Researcher: The surface the binder covers lies on a tRNA-specific adenosine deaminase from the Terrabacteria group. It takes in the N-terminal helix, a neighbouring strand and a helix much later in the chain.

The target sequence is: MHDTFMRAALNEAEKAFIKNEVPVGCVAVKNGKIIARAHNLRETLADPLAHAEIICMKKAAKKLGGWHLHKVALYTTLEPCLMCAGAIIHARIKEVYFGAKDQKSGSSKILIKNKVKTKKGILQKECGEIIKTFFKNLRRGARAAYSARLESVSASNGTVGSNPTLSE

The starting design, a 71-residue minibinder, is: DSELYAVELRRSKQFFNVLVDMKAALNENPSEELQRLYDFMTKGYEDFAEYVEELEEELLEEEAEEEEEQQ

Predicted structure:
């Protein structure tokens, strides 16, 4: 099911978000099974090629023991850029699904011209919103309202135990 | 099972939304104390997200096996 796989890619995008990476996530699917997951790590790895799609394809190839990914479908939260589109074609991937359109750098047309089955708009709202929120947050930084520093001991009043993931 | 996965996934999304709000607060008013809490919580989130991935993989494996048996 397309929504299930795109939601897994979105979960990867969320991991990128909390690392202060552009929140793009990707999964590789073969025979209804996710065989690789990745998210953007450009800043973390200091690597301009460390896009979610590139990392995901590398992991899939390693798991399958070969560079041919012709039986793999790729789900990515943002329209692939030119670099990733070229890599997808070179890897012989036949199916690409993406969430949000990338008006600036998107290159899905080259996938279509090269006979890659391409479908957009899967979980489009959520995939687009995580990107928008990320860049909005970057622009909010360094605001002059330092009053939150004043007696910010309210964080030390912590409501420990109300969230099961925080009950440690 | 699919019910457990659905519940845990919802909890993971709620946890993420809290982190988004904390990140926005840090960007507006940096605080060493809030940053340490954020860092602590992101480690917990990553562990929980990995657990949810394991549940998802089990569910997808079961669905693939059922399709093979019926087809």

Modeller: Every structure and outcome here is a computed prediction, untested by experiment. Each trial changes the parent, meaning the best design so far. The starting design has no reliably predicted position on the target.

Researcher: What does p.Leu60Ile do, in the binder's second helix?

Modeller: Leu60 has no dependable contacts to compare. The variant is expected to bind about as well as the start, which remains the parent. Ile60 rests against target Thr4 and Ile34, where one greasy side chain may serve much like another.

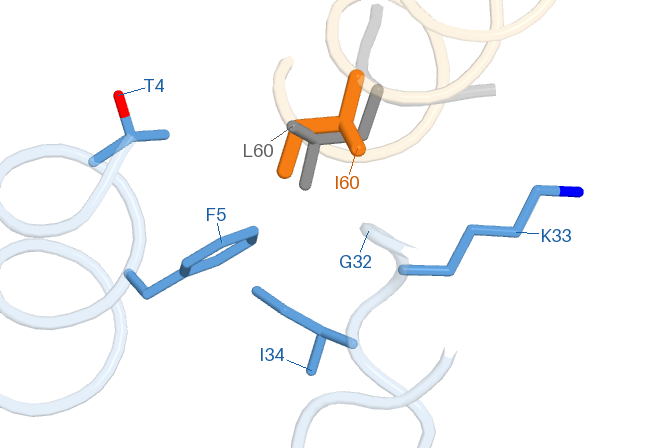
Close-up of p.Leu60Ile near target Thr4, Phe5 and Ile34, with the old side chain gray, the new one orange and target residues blue. Here and below, any dashes link polar atoms that lie close in one sampled model; the text goes by what most predictions agree on, which may be fewer bonds.

Researcher: And p.Glu46Leu, in the same helix?

Modeller: Glu46 likewise has no defined partner. This design is expected to be a stronger binder and becomes the parent. Leu46 lies against target Lys15 and Ile18. Leucine can probably cover the isoleucine and the lysine's hydrocarbon stem without the cost of burying a charge.

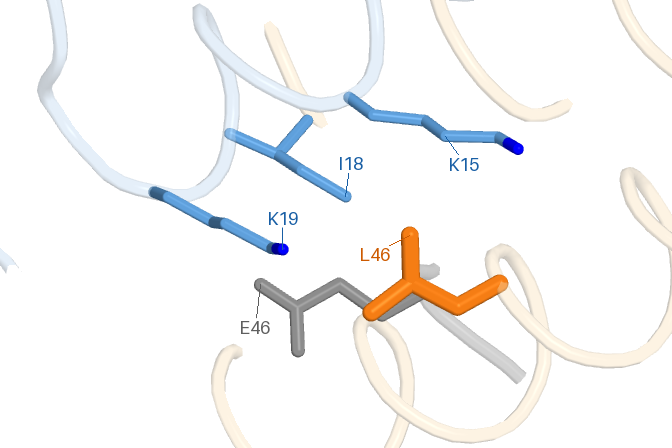
The p.Glu46Leu site with target Lys15, Ile18 and Lys19.

Researcher: How about p.Lys13Gln/p.Asn27Gln, in the first helix?

Modeller: Binder Lys13 forms a salt bridge with target Glu14 and a hydrogen bond with Asn11, though it sits near the positive Arg7. Binder Asn27 hydrogen-bonds to the backbone of target Asn137 and touches Gly141. A weaker binder is expected. Gln13 only grazes Arg7, and Gln27 meets Asn137 without the hydrogen bond. Either loss could outweigh a new contact between binder Glu28 and target Arg140.

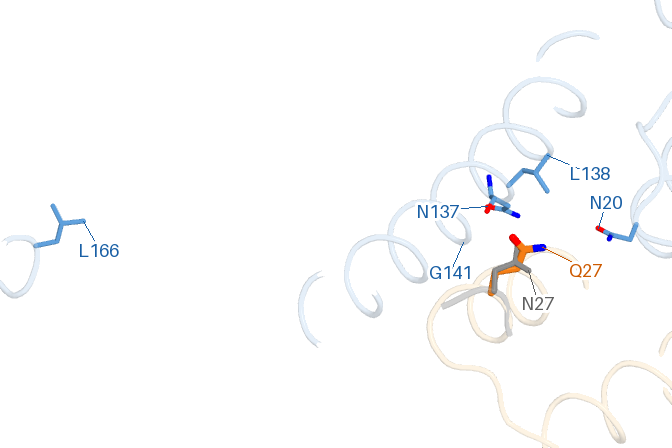
The p.Asn27Gln site with target Asn137, Leu138 and Gly141.

Researcher: What happens with p.Pro30Gly, in the binder's loop?

Modeller: Pro30 has no lasting contact with the target. Predicted binding is essentially unchanged, so the parent stays. Gly30 makes no lasting contact either, and although binder Glu57 now touches target Arg37, that brings no evident benefit.

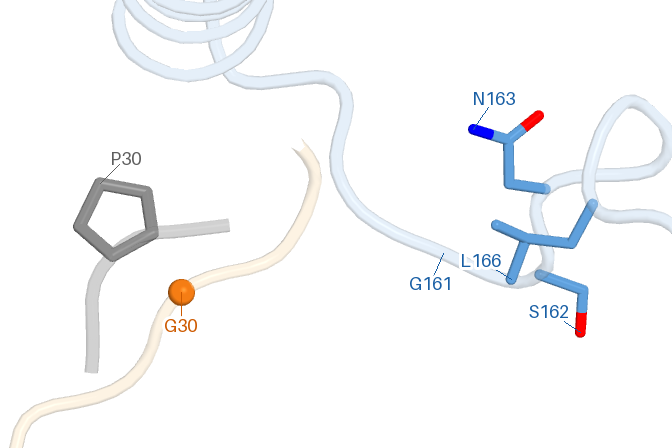
The p.Pro30Gly site with target Gly161, Ser162 and Asn163.

Researcher: What about p.Lys13Tyr/p.Leu46Ile?

Modeller: Binder Lys13 engages target Glu14 and Asn11, while Leu46 covers target Lys15 and Ile18. The pair is expected to make a weaker binder, and it can no longer be placed reliably. Tyrosine removes a charge, and isoleucine branches nearer the backbone than leucine, so either might spoil the fit.

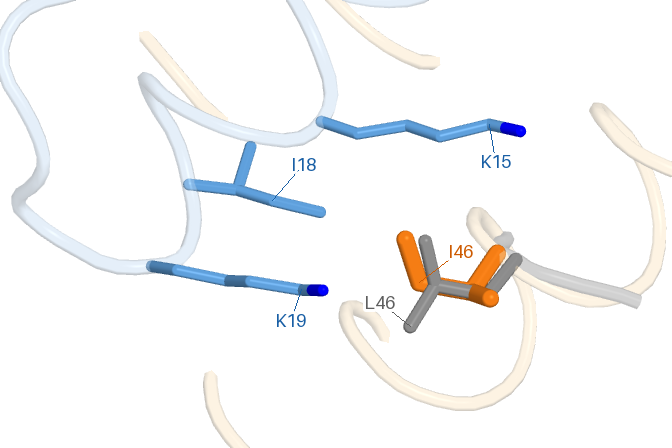
The p.Leu46Ile site with target Lys15, Ile18 and Lys19.

Researcher: How does p.Glu56Arg fare?

Modeller: Glu56, in the binder's second helix, has a salt bridge to target Arg37. With arginine there, we expect a much weaker binder, and its position becomes uncertain. A positive charge facing Arg37 would plausibly be repelled.

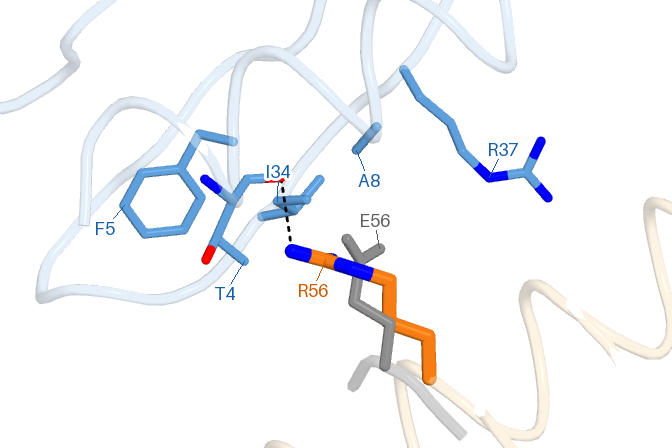
The p.Glu56Arg site with target Thr4, Ala8, Ile34 and Arg37.

Researcher: And p.Leu9Gln, early in the first helix?

Modeller: Binder Leu9 leans on target Arg7. The variant is expected to be neither stronger nor weaker, and is not kept. Gln9 hydrogen-bonds to target Asn11, and binder Leu46 picks up target Lys19. The trade appears even, suggesting that this spot accepts polar or nonpolar side chains.

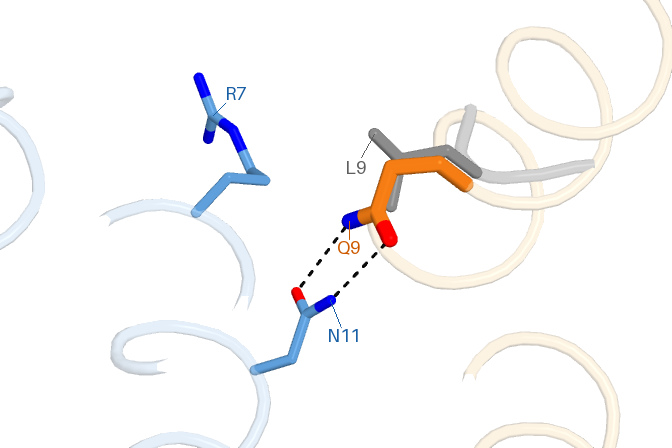
The p.Leu9Gln site with target Arg7 and Asn11.

Researcher: What comes of p.Ala24Gly/p.Asn29Lys?

Modeller: Ala24, in the binder's first helix, just brushes target Asn137, and Asn29, in the loop, has no persistent partner. Together the substitutions are expected to give a stronger binder, and both enter the parent. Gly24 lightly touches target Asn137 and Arg140, while Lys29 stays free. These contacts don't explain the gain, and neither substitution can be credited alone.

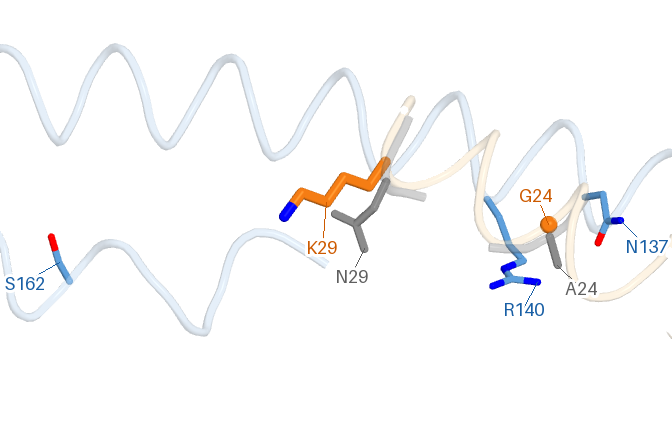
The p.Ala24Gly/p.Asn29Lys sites with target Asn137, Arg140 and Ser162.

Researcher: What about p.Tyr38Met/p.Tyr45Lys, in the second helix?

Modeller: Binder Tyr38 hydrogen-bonds to the backbone of target Ile18. Tyr45 lies against that same isoleucine and hydrogen-bonds to target Glu14. The expectation is a far weaker binder, with no dependable placement. Tyrosine offers a broad ring and a hydroxyl together, which neither replacement can match, though their shares of the loss are unknown.

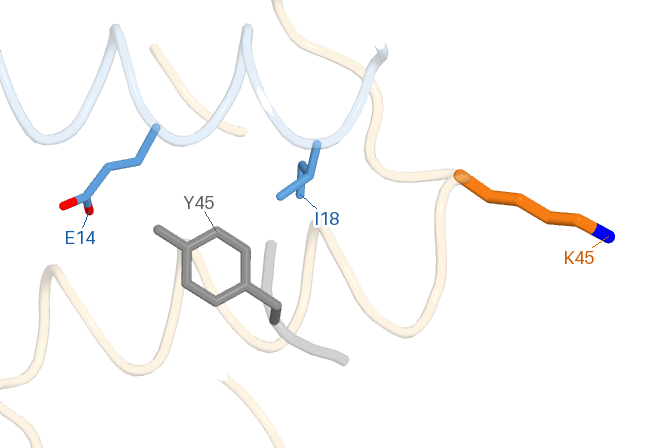
An overlay of p.Tyr45Lys on the parent's pose, with target Glu14 and Ile18.

Researcher: And p.Ala25Ile/p.Glu53Ala, one in each helix?

Modeller: Binder Ala25 skims target Arg140. Glu53 forms salt bridges with both target Lys15 and Arg37, despite the nearby negative Glu12. This variant is expected to be a much weaker binder, and its placement is unresolved. Removing an acid from between two positive groups is a likely cause, but the bulkier Ile25 could contribute.

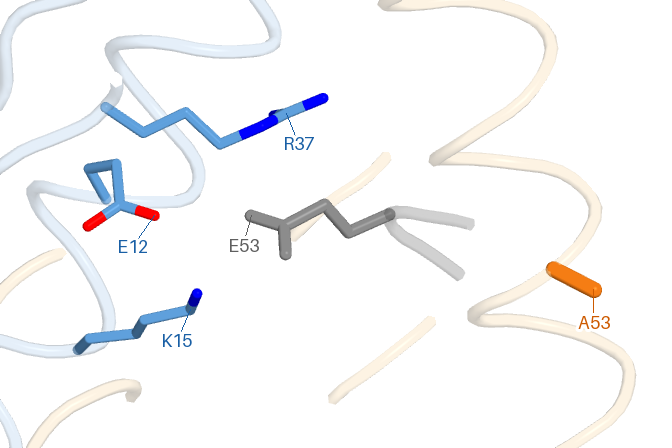
An overlay of p.Glu53Ala on the parent's pose, with target Glu12, Lys15 and Arg37.

Researcher: What does p.Glu28Gln do?

Modeller: Glu28, at the end of the binder's first helix, makes a salt bridge with target Arg140. A weaker binder is expected here. Gln28 has only glancing contact with target Arg140 and Ala144, and a new hydrogen bond from binder Lys23 to target Asn20 doesn't compensate. Glutamine has nearly glutamate's shape, so the charge is probably what matters.

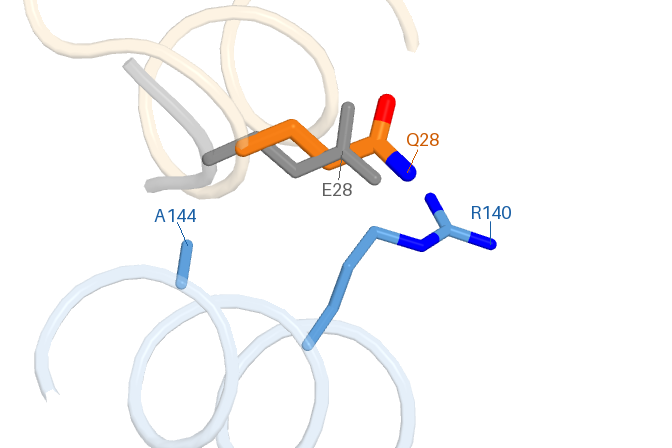
The p.Glu28Gln site with target Arg140 and Ala144.

Researcher: Back at binder position 56, how does p.Glu56Lys fare?

Modeller: It replaces the glutamate paired with target Arg37. The result is expected to be a far weaker binder. Lys56 merely grazes target Thr4. As with arginine, a positive charge seems unwelcome near Arg37, though neither trial separates that from losing the salt bridge.

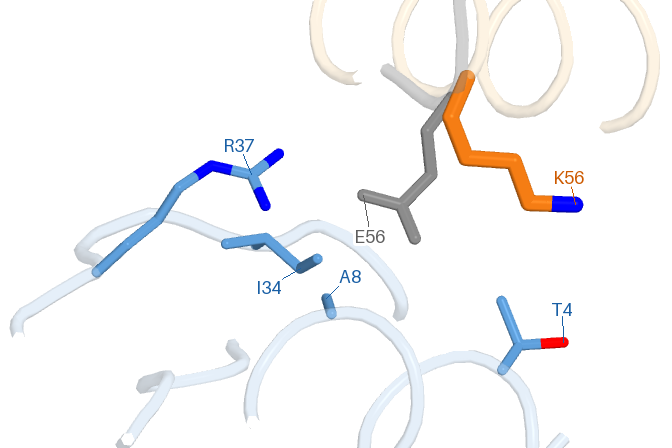
The p.Glu56Lys site with target Thr4, Ala8, Ile34 and Arg37.

Researcher: What about p.Phe16Leu/p.Glu53Ile?

Modeller: Phe16, in the binder's first helix, nestles among target Glu14, Phe17, Ile18 and Ile130, while Glu53 bridges target Lys15 and Arg37. We expect a much weaker binder, without a trustworthy placement. Leucine probably fills less of the hydrophobic patch, and isoleucine cannot pair with charges. Either could account for the drop.

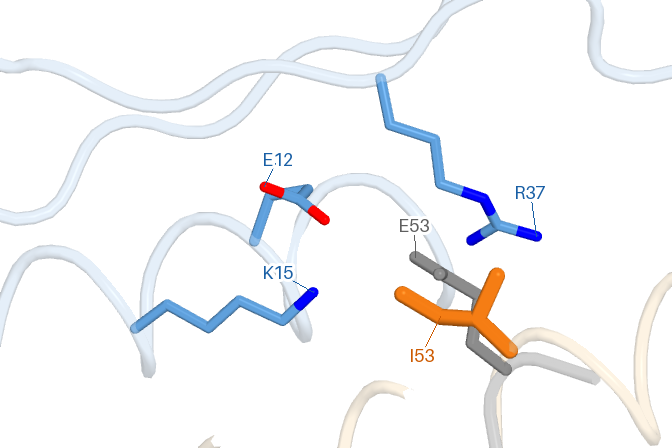
An overlay of p.Glu53Ile on the parent's pose, with target Glu12, Lys15 and Arg37.

Researcher: And p.Phe16Tyr/p.Lys23Arg, both in the first helix?

Modeller: Binder Phe16 occupies that same patch, and Lys23 rests on target Asn20. This combination is expected to be a weaker binder. Tyr16 keeps target Glu14, Phe17 and Ile18 but loses Ile130, and Arg23 scarcely reaches Asn20. Binder Glu61 gains a salt bridge to target Lys33, to no net benefit. The added hydroxyl may suit a greasy site poorly, although Arg23 could share the blame.

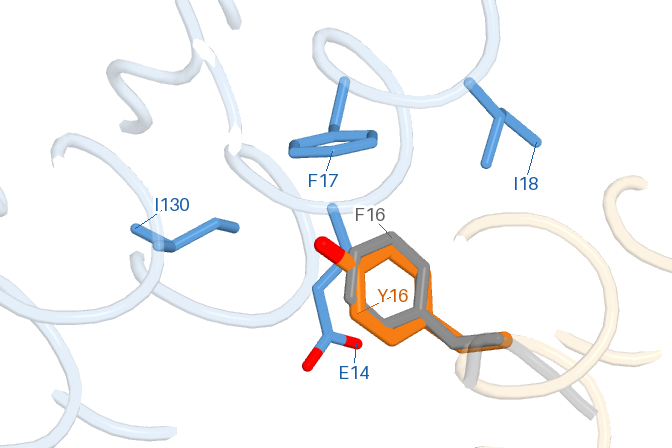
The p.Phe16Tyr site with target Glu14, Phe17, Ile18 and Ile130.

Researcher: What happens with p.Glu56Leu?

Modeller: Again the glutamate being replaced is paired with target Arg37. The variant is expected to be a stronger binder, and it takes over as parent. Leu56 makes light contact with target Thr4, Ala8 and Ile34. So the salt bridge is dispensable in these predictions. This largely nonpolar corner seems to suit leucine, and the trouble with arginine and lysine probably came from their positive charge.

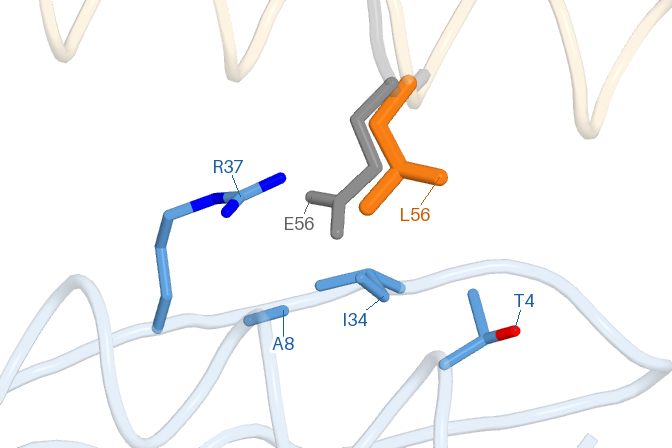
The p.Glu56Leu site with target Thr4, Ala8, Ile34 and Arg37.

Researcher: How about p.Asn27His/p.Glu53Trp?

Modeller: Binder Asn27 bonds to the backbone of target Asn137. In this parent, Glu53 has a salt bridge to target Lys15, a hydrogen bond to Asn11 and contact with Arg37. A far weaker binder is expected. His27 lies against target Asn137, Arg140 and Gly141, and Trp53 against Ile34 and Arg37, but the polar bonds are gone. Added bulk apparently cannot replace them.

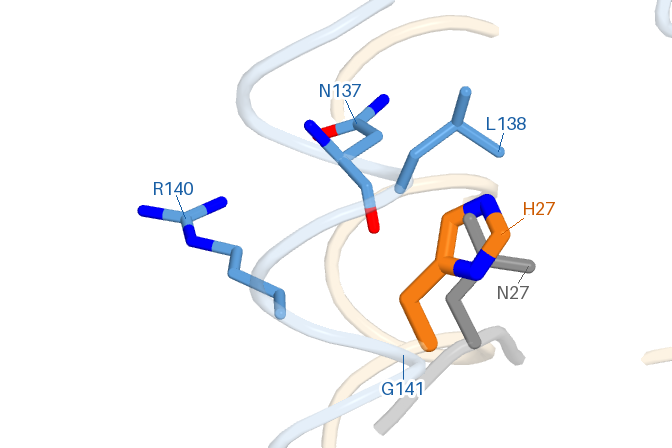
The p.Asn27His site with target Asn137, Leu138, Arg140 and Gly141.

Researcher: And p.Asn27Met/p.Leu56Gln?

Modeller: Binder Asn27 has its backbone hydrogen bond to target Asn137, and Leu56 sits lightly by target Thr4, Ala8 and Ile34. The pair is expected to yield a weaker binder. Met27 contacts target Leu138 and Gly141, while Gln56 hydrogen-bonds to the backbone of target Thr4. That new bond may not repay the one lost at position 27, or the loss of nonpolar contact at 56.

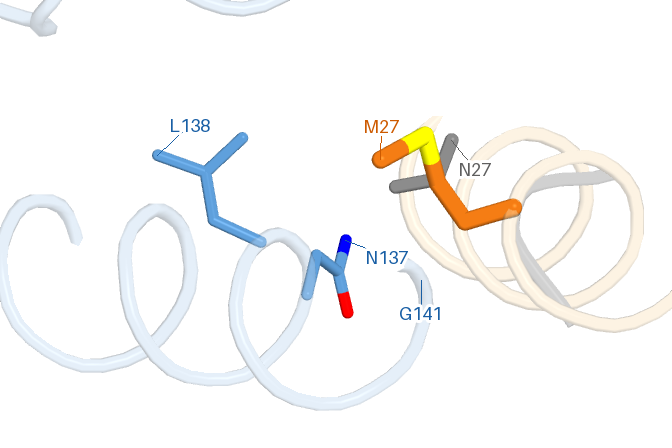
The p.Asn27Met site with target Asn137, Leu138 and Gly141.

Researcher: What does p.Glu57Asp/p.Glu63Met do, far along the second helix?

Modeller: Binder Glu57 forms a salt bridge with target Arg37, and Glu63 hardly reaches target Met1. This design is expected to be a stronger binder, so both substitutions pass into the parent. Asp57 keeps the bridge with a shorter side chain, and Met63 settles against Met1. A less mobile ion pair or the added hydrophobic contact could each help.

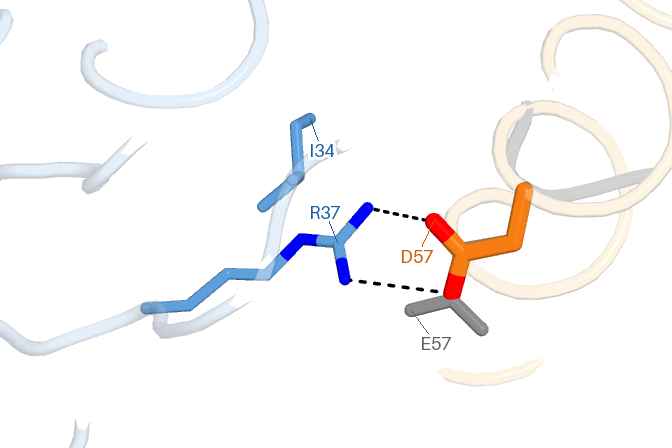
The p.Glu57Asp site with target Ile34 and Arg37.

Researcher: And p.Asn17Gly, in the middle of the first helix?

Modeller: Binder Asn17 has no sustained contact with the target. The variant is expected to be a much weaker binder, and the parent stands. Gly17 has no such contact either, so the interface doesn't explain the loss. Glycine may loosen the helix beside binder Phe16, although it was accommodated at position 24.

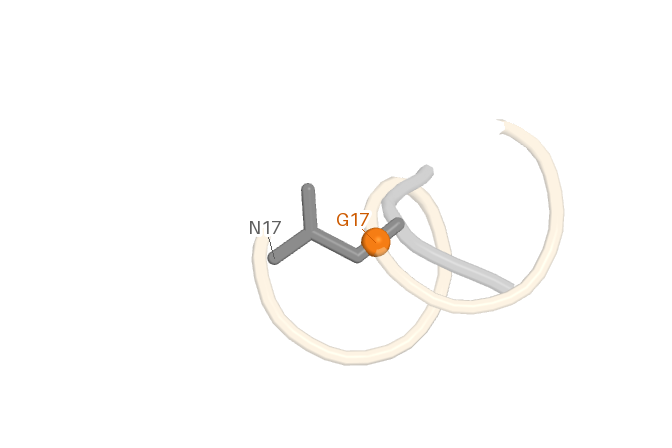
The p.Asn17Gly site, with no target residue near enough to be drawn.

Researcher: Which design comes out best overall?

Modeller: The one carrying p.Ala24Gly/p.Asn29Lys/p.Glu46Leu/p.Glu56Leu/p.Glu57Asp/p.Glu63Met. It is expected to be a far stronger binder than the start, and its interface is predicted with confidence.

Its sequence is: DSELYAVELRRSKQFFNVLVDMKGALNEKPSEELQRLYDFMTKGYLDFAEYVEELLDELLEEMAEEEEEQQ

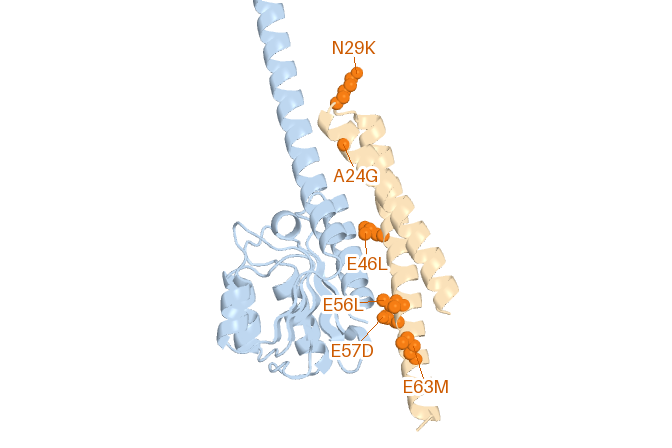
The whole final complex, with the target pale blue, the binder pale orange and side chains that differ from the start as orange spheres.

Researcher: What does this target want from a binder?

Modeller: The predictions favor a hydrophobic centre around target Phe17 and Ile18, covered by binder Phe16, Leu19, Val20, Thr42 and Leu46. Binder Tyr38 and Tyr45 add rings to that cover and hydrogen-bond to the target's Ile18 backbone and Glu14. They also favor nonpolar side chains at binder positions 56, 60 and 63, facing target Thr4, Phe5, Ile34 and Met1.

Around these patches, they favor acids opposite the target's positive residues: binder Glu28 with Arg140, Glu53 with Lys15, Asp57 with Arg37 and Glu61 with Lys33. Binder Asn27 supplies a short amide for the backbone of target Asn137. The evidence is clearest for Leu46, Leu56 and Glu28, each tested singly. Every replacement of Phe16, the two tyrosines, Asn27 or Glu53 lowered predicted binding, but always alongside another substitution.

The changes to avoid are a positive charge at binder position 56, neutralizing Glu28, glycine at 17, and probably giving up the acid at 53. A salt bridge alone doesn't make a residue the best choice, since leucine is predicted to outdo glutamate at 56.